# A helical minibinder for a single-stranded DNA-binding protein

A surface made of β-strands and loops poses an awkward problem for a helical binder. Fairly rigid helices must follow an uneven contour, and every polar group they strip of water needs a new partner. The target here is such a surface, on the single-stranded DNA-binding protein from Spirochaetia, and the binder has 94 residues.

Target sequence: MNNLNSVLLEGNLVRNPEEVIIGENATTMAKFGIAVNRYFKNAQAEPVEEVMFITIQAWGSLAKSCLQYLEKGRGVRVVGRLRQERWTDKDGGNRERIVVVAEHVEFKSDGSNKNKQESLPDEIPFDQEVAM

Starting binder: GAERERLLRELIAAARRYLRLLQDYRDDEDYPEIAALLREIASGRVPSPGEARNQIIAAAALAYEHQEEMDPELYEAFQEFHRAINRYYRLLQQ

In silico complex, binder last:
């Protein structure tokens, strides 16, 4: 029985996706980081902004689509699951991190905007998140 | 107004601190454009969001690529800068 493990994320790529070949079967994975912005007010009613970076991994045909169509700055919405990665570093220390294995990646519109010159773009490099 | 001046002072301070700590990465391919942005802001000139977009992406990319081994003080300085510039840009839209 699988326990529930599902995440929904929205963010922008910080770099082009990287192709990674894994294991003896030469399995293809697409790996990319996204910046996820958060805005909220703390206990003193002061605005706080955070940016979080998280690695997305995609496999198979989804990986091929990500490698073909995604690029630095592109917005995505991801449905996936958390996965813990573990390894031993050069000093013998145990390391771990949490990544997202994507089950679905929605490629947001490229921002083609035919409107007039705007004083500020609708799209700021670190997408703003308004905590409502 | 007084709030704009306060946010600008905070942004300049954040940019100066981040630039100082970023020297550990002066050989990184993204360093020149990040440093150029930070120096411009440190001098009191804040580029528009469109002008700064690629440099802010470069800063995010450097933080992402190195987050597992980056000096926590440098990572915090990036976060403070990111927070300060976004607060400043939001004020300008009001």
């Amino acid at each position: 029985m699988n326990n529930l493990n599902s995440v929904l994320l929205e963010g922008n790529l910080v770099r082009n996706p990287e192709e990674v070949i894994i294991g003896e079967n030469a399995t293809t994975m697409a790996k990319f980081g996204i910046a996820v912005n958060r805005y909220f007010k703390n206990a003193q009613a002061e605005p706080v902004e955070e940016v979080m970076f998280i690695t997305i991994q995609a496999w198979g045909s989804l990986a091929k689509s990500c490698l073909q169509y995604l690029e630095k700055g592109r917005g995505v919405r991801v449905v996936g699951r958390l996965r813990q990665e573990r390894w031993t570093d050069k000093d013998g220390g145990n390391r771990e991190r949490i990544v997202v294995v994507a089950e679905h990646v929605e490629f947001k519109s490229d921002g083609s905007n035919k409107n007039k010159q705007e004083s500020l773009p609708d799209e700021i490099p670190f997408d703003q998140e308004v905590a409502m | 107004g007084a709030e704009r001046e306060r946010l600008l002072r905070e942004l300049i301070a954040a940019a100066r601190r981040y630039l100082r700590l970023l020297q550990d990465y002066r050989d990184d391919e993204d360093y020149p454009e990040i440093a150029a942005l930070l120096r411009e802001i440190a001098s009191g000139r804040v580029p528009s969001p469109g002008e700064a977009r690629n440099q802010i992406i470069a800063a995010a990319a450097l933080a992402y690529e190195h987050q597992e081994e980056m000096d926590p003080e440098l990572y915090e300085a990036f976060q403070e800068f990111h927070r300060a510039i976004n607060r400043y840009y939001r004020l300008l839209q009001q």

All structures and binding changes described here are computed predictions, and none comes from a laboratory measurement. Each variant is made from the best design so far, called the reference, and is compared with it. Edits always refer to the binder. The first reference is the starting design, which the model cannot place on the target with confidence.

Variant 1. R53Q and E65Y in helix 3, with H82N in helix 4, are predicted to impair binding. They remove a charge of each sign and replace an imidazole with a smaller amide. Neither design has a dependable pose, so contacts cannot explain the loss. The starting design remains the reference.

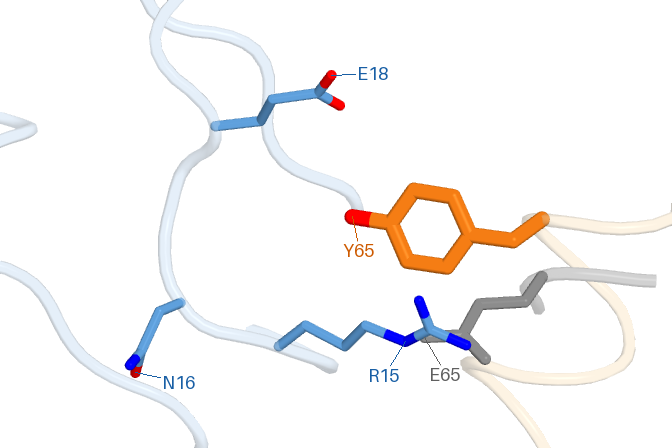
E65Y, with the old side chain in gray, the new one in orange, and target residues Arg15, Asn16 and Glu18 in blue. Dashes in these pictures mark polar contacts in a single prediction; the text follows the consensus of the predictions, so the two can differ.

Variant 2. The loop edit E68Q, with R83A and Q93R in helix 4, is expected to hurt. The loop loses an acid, and a positive charge effectively moves toward the binder's C-terminus. Alanine suits a helix but has none of arginine's reach or side-chain hydrogen bonding. Whether that matters is unclear while the binder's placement is uncertain.

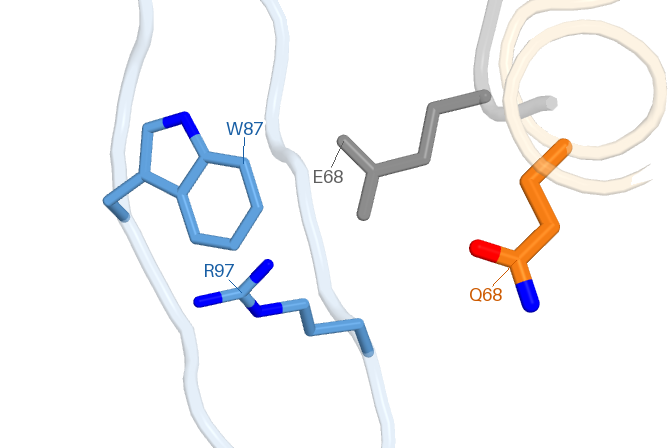
E68Q with target residues Trp87 and Arg97.

Variant 3. With E29D in a loop, A61I in helix 3 and F78I in helix 4, the design is less likely to bind, by the model. An acid shortens, while both a methyl group and an aromatic ring give way to β-branched side chains. These might fit the helices less comfortably, though there are no reliable contacts to check.

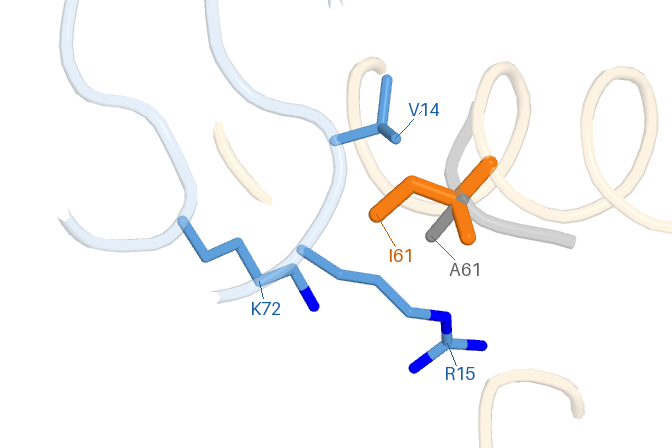
A61I with Val14, Arg15 and Lys72 of the target.

Variant 4. E68D in the loop, joined by H82N and N86Q in helix 4, is predicted to destabilize the complex. The chemistry changes little: the acid loses a methylene, the amide at 86 gains one, and position 82 stays polar. These adjustments of reach yield no defined binding mode, and they are discarded.

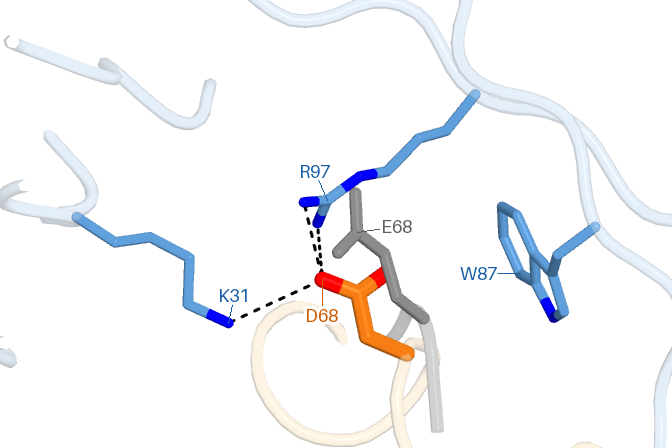
E68D with target Lys31, Trp87 and Arg97, the old binder superimposed on the new pose.

Variant 5. Y64D in helix 3 and F78A in helix 4 are expected to hurt. Two aromatic rings disappear, one replaced by a carboxylate that is costly to bury. A loss of nonpolar surface, whether for folding or for recognition, is a plausible cause, but this inference rests on chemistry alone because the pose is unresolved.

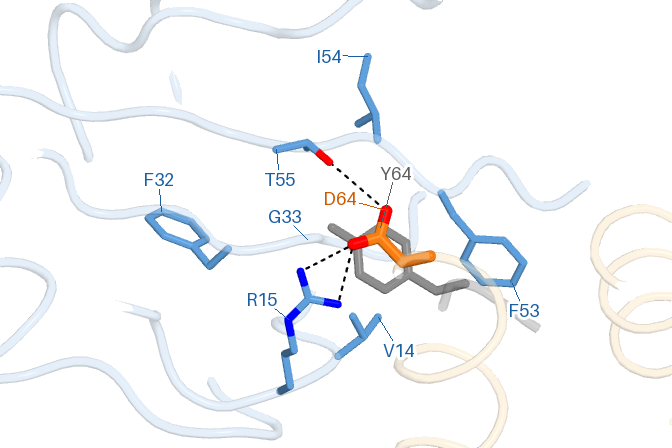
Y64D with target residues including Val14, Gly33, Phe53 and Thr55.

Variant 6. Y75F, R83Y and R90H, all in helix 4, are predicted to impair binding. Position 75 loses its hydroxyl, and two flexible cations become largely neutral rings. The helix may be less able to pair with acidic groups on the target, although no particular broken pair can be identified.

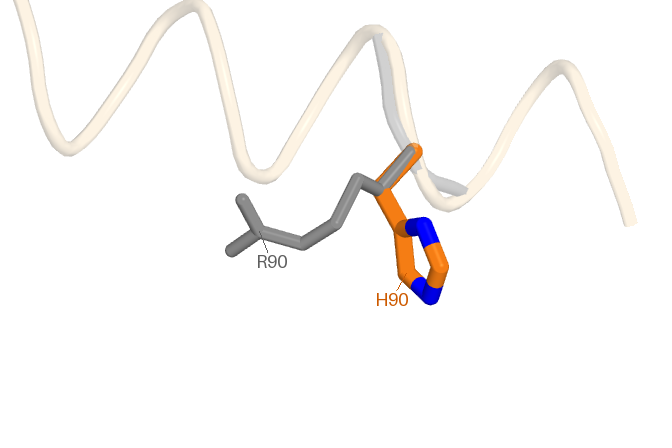
R90H, with the old binder overlaid on the new pose and no target residue near enough to draw.

Variant 7. D30W in helix 2, I56M in helix 3 and Y89L in helix 4 make binding less likely, by the model. An acid becomes a large indole, a branched side chain becomes flexible, and a phenol becomes aliphatic. The added hydrophobicity does not settle the binder on any one site.

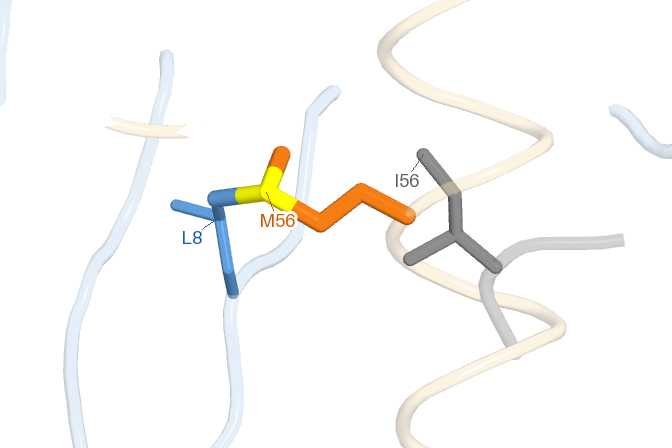
I56M with target Leu8, the old binder aligned to the new pose.

Variant 8. Q67V in the loop, with Y75L and N86E in helix 4, is predicted to destabilize the complex. Two side chains capable of hydrogen bonding turn aliphatic, and position 86 gains a negative charge. Repulsion from the target's acids is conceivable, but the geometry is too uncertain to show it.

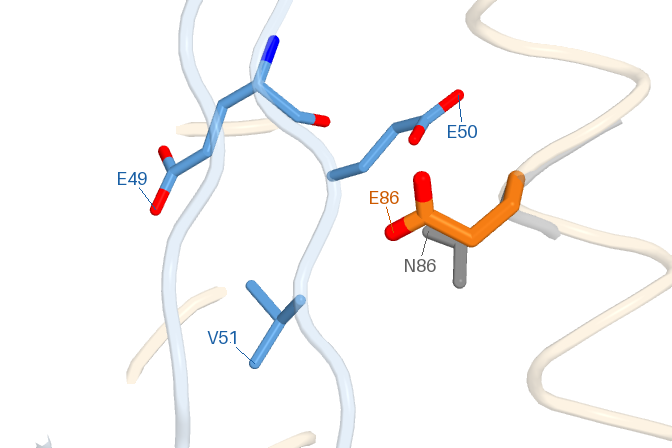
N86E with target Glu49, Glu50 and Val51, the old binder superimposed on the new pose.

Variant 9. Y64L in helix 3, with F78E and Q79E in helix 4, is expected to hurt. As in variant 5, the rings at 64 and 78 go together, although the new charge now lies on helix 4. The two results suggest that at least one ring is useful, without showing which or what it touches.

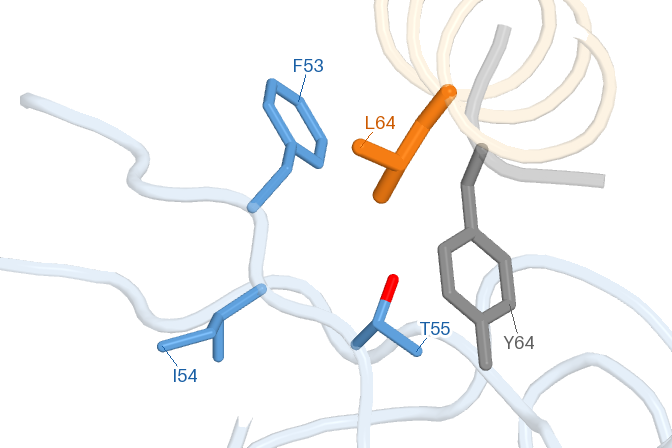
Y64L with target Phe53, Ile54 and Thr55, the old binder overlaid on the new pose.

Variant 10. E68Y in the loop and N86Y in helix 4 are predicted to impair binding. Tyrosine often serves interfaces well because it combines a broad face with a hydrogen-bonding tip. It needs a complementary surface, however, and no convincing arrangement emerges here.

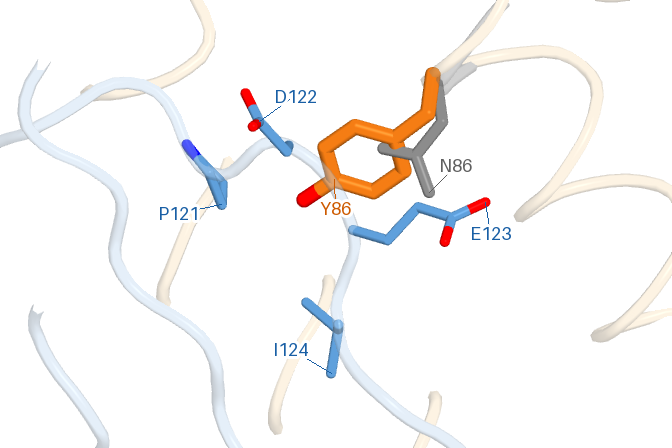
N86Y with target residues Pro121 through Ile124, the old binder aligned to the new pose.

Variant 11. A design carrying A13E in helix 1 and H82N in helix 4 is less likely to bind, by the model. It gains an acid and loses an imidazole, again without interpretable contacts. H82N has now appeared in three unfavorable variants, but always with other edits, so its own effect is unknown.

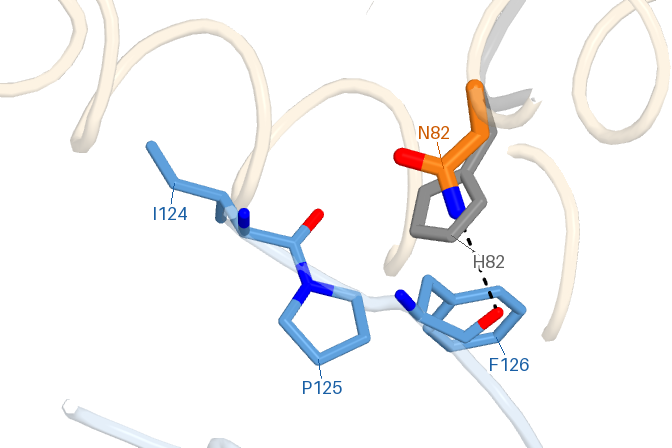
H82N with target Ile124, Pro125 and Phe126, the old binder superimposed on the new pose.

Variant 12. A60Q in helix 3 and R87E in helix 4 are predicted to destabilize the complex. The first puts a polar amide in place of a methyl group, and the second reverses a charge. Either the cost of dehydrating the amide or the more acidic helix could be responsible, and the uncertain pose cannot distinguish them.

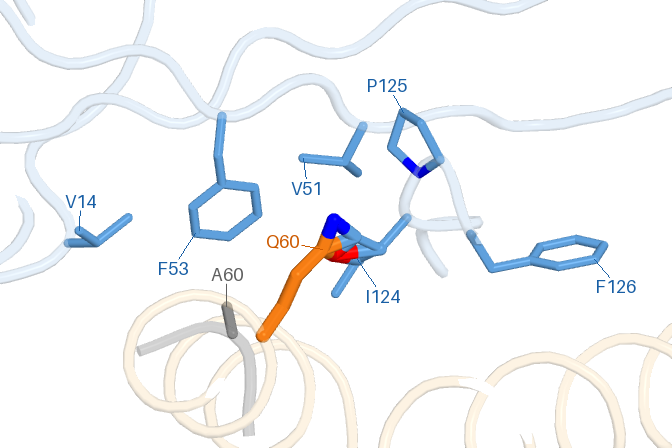
A60Q with target residues including Val14, Val51, Phe53 and Phe126.

Variant 13. R53I in helix 3 and Q67R in the following loop are expected to hurt. Net charge is preserved, but an arginine is lost early in the helix and another appears beyond its far end. No trustworthy contacts account for the result, and the starting design is still the reference.

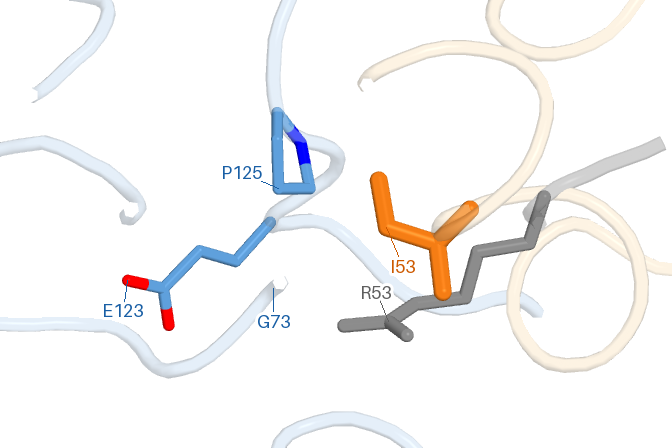
R53I with Gly73, Glu123 and Pro125 of the target.

Variant 14. Y75M and N86R, both in helix 4, are predicted to improve binding. The binder now has a well-defined pose. Its Arg86 forms salt bridges with target Glu49 and Asp127, donates hydrogen bonds to the backbone of Pro125 and Phe126, and lies against Asn37, Glu49 and Ile124. Arginine has the length and the multiple donors to link a strand of the target with its acidic tail, and a positive charge that the glutamine, glutamate and tyrosine tried here all lack. Binder Met75 makes no persistent target contact, so Arg86 is the likelier cause, though the edits are not tested separately. Both are carried into the new reference.

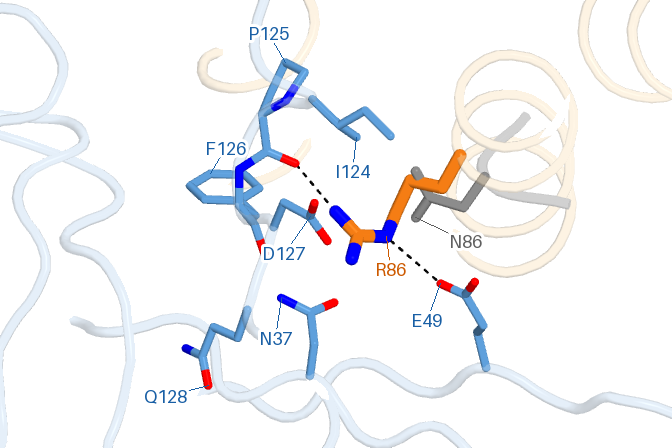
N86R with target Asn37, Glu49 and residues Ile124 through Gln128.

Variant 15. A60M and E65D in helix 3, with L91F in helix 4, leave predicted binding about the same. Binder Ala60 touches target Phe53 and Phe126, whereas Met60 keeps only Phe53. Binder Asp65 preserves the packing and salt bridge that Glu65 makes with target Arg15, suggesting that either acid can reach. Position 91 makes no lasting contact with either side chain. Elsewhere, binder Ile57 loses target Phe126, and binder Arg86 loses its bonds to Pro125 and Asp127. Those tail contacts may contribute little, or their loss may be offset. Variant 14 remains the reference.

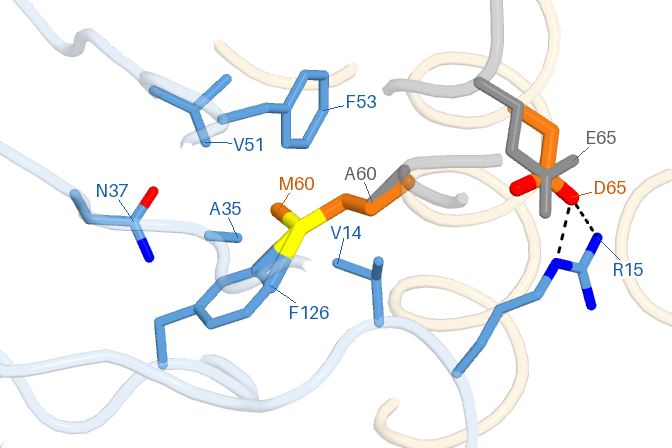
A60M and E65D with target residues including Val14, Arg15, Phe53 and Phe126.

Variant 16. A60W in helix 3, D71S in the loop and H82N in helix 4 are predicted to stabilize the complex greatly. Where binder Ala60 meets target Phe53 and Phe126, Trp60 covers Val14, Ala35 and Phe53. Its broad, rigid indole plausibly spans this nonpolar patch in a way that alanine, glutamine and methionine cannot. Binder His82 hydrogen-bonds to target Asn37 and rests on Val51 and Phe126, but the smaller Asn82 only grazes Asn37, Glu49 and Val51. Position 71 has no consistent target contact before or after. The pose also shifts: binder Tyr64 gains packing against target Thr55, while binder Pro49, Ile57 and Glu65 lose packing against target Asp122, Phe126 and Arg15, respectively. The interface thus appears to lean less on the tail and more on the strands. Trp60 is the most evident explanation, but the smaller residue at 82 may help permit the shift, and no edit is isolated. All three pass into the new reference.

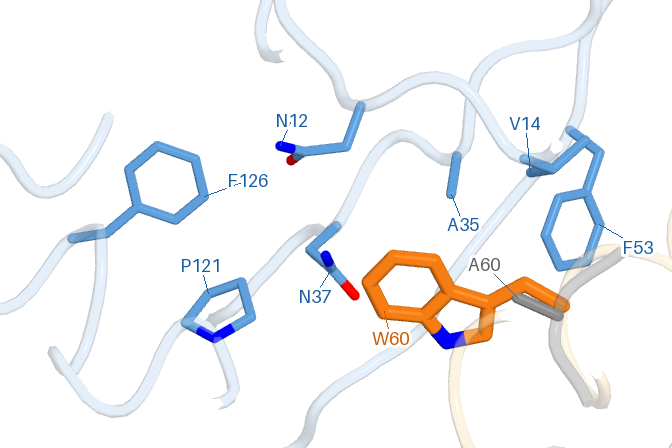
A60W with target residues including Val14, Ala35, Asn37 and Phe53.

Variant 17. P49Y and G50H at the start of helix 3, with N82L in helix 4, are predicted to impair binding severely. In the reference, binder Pro49 brushes target Leu120, binder Gly50 brushes Ser119 and Leu120, and binder Asn82 lightly meets Asn37, Glu49 and Val51. After the edits, the model can no longer place the binder reliably. Such slight contacts do not by themselves explain so large a loss. Bulky rings may crowd the target or disturb the start of the helix, and leucine may sit poorly beside polar groups. None of these edits is kept.

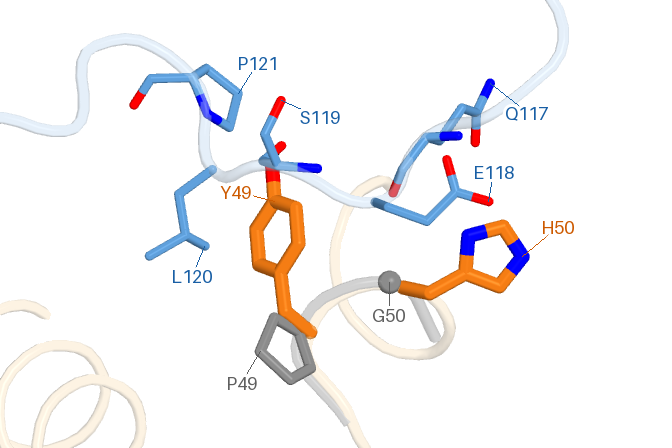
P49Y and G50H with target residues Gln117 through Pro121.

The best design overall is variant 16, which differs from the start by A60W, D71S, Y75M, H82N and N86R. By the model, it is far more likely to bind than the starting design, and its interface is predicted with confidence.

Final binder: GAERERLLRELIAAARRYLRLLQDYRDDEDYPEIAALLREIASGRVPSPGEARNQIIAAWALAYEHQEEMSPELMEAFQEFNRAIRRYYRLLQQ

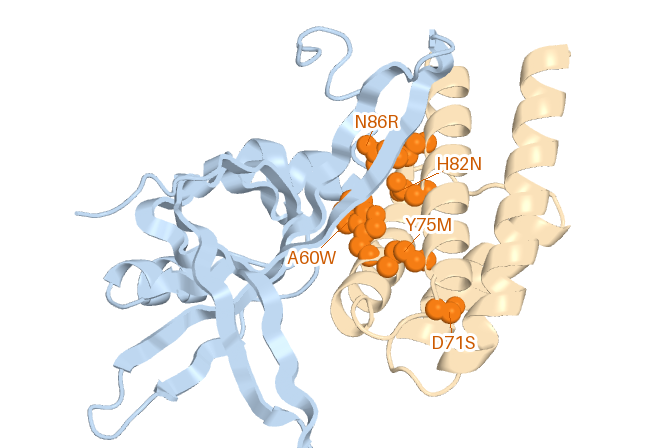
The whole final complex, with the target in pale blue, the binder in pale orange and side chains that differ from the start as orange spheres.

For this target, the predictions favor a nonpolar center built around target Val14 and Phe53. Binder position 60 suits a large aromatic side chain, with tryptophan reaching both residues and Ala35. Binder Tyr64 covers the same pair, extends over Gly33 and hydrogen-bonds to Thr55, making use of tyrosine's mixed character. Binder Phe78 lies against target Val51 and Phe53. Aliphatic side chains complete the layer: binder Ile57 meets target Val14 and Lys72, binder Ala61 meets Val14 and Arg15, and binder Ala63 meets Phe53.

Around this center, the modelled interface matches charge locally. Binder acids at 29, 30 and 65 pair with target Arg15, while binder arginines at 86 and 90 pair with target Glu49. Long polar side chains also find the target's backbone: binder Arg53, Gln79, Arg83 and Arg87 hydrogen-bond to Gly73, Val51, Glu49 and Pro47, respectively. These roles come from the final predicted structure, since no position is varied alone.

The predictions argue against removing the rings at 64 and 78 together, stripping arginines from the contact face of helix 4 or making it acidic, and combining bulk at 49 and 50 with leucine at 82. They favor aromatic bulk where it meets the target's nonpolar patch, with acids facing its Arg15 and arginines facing its Glu49.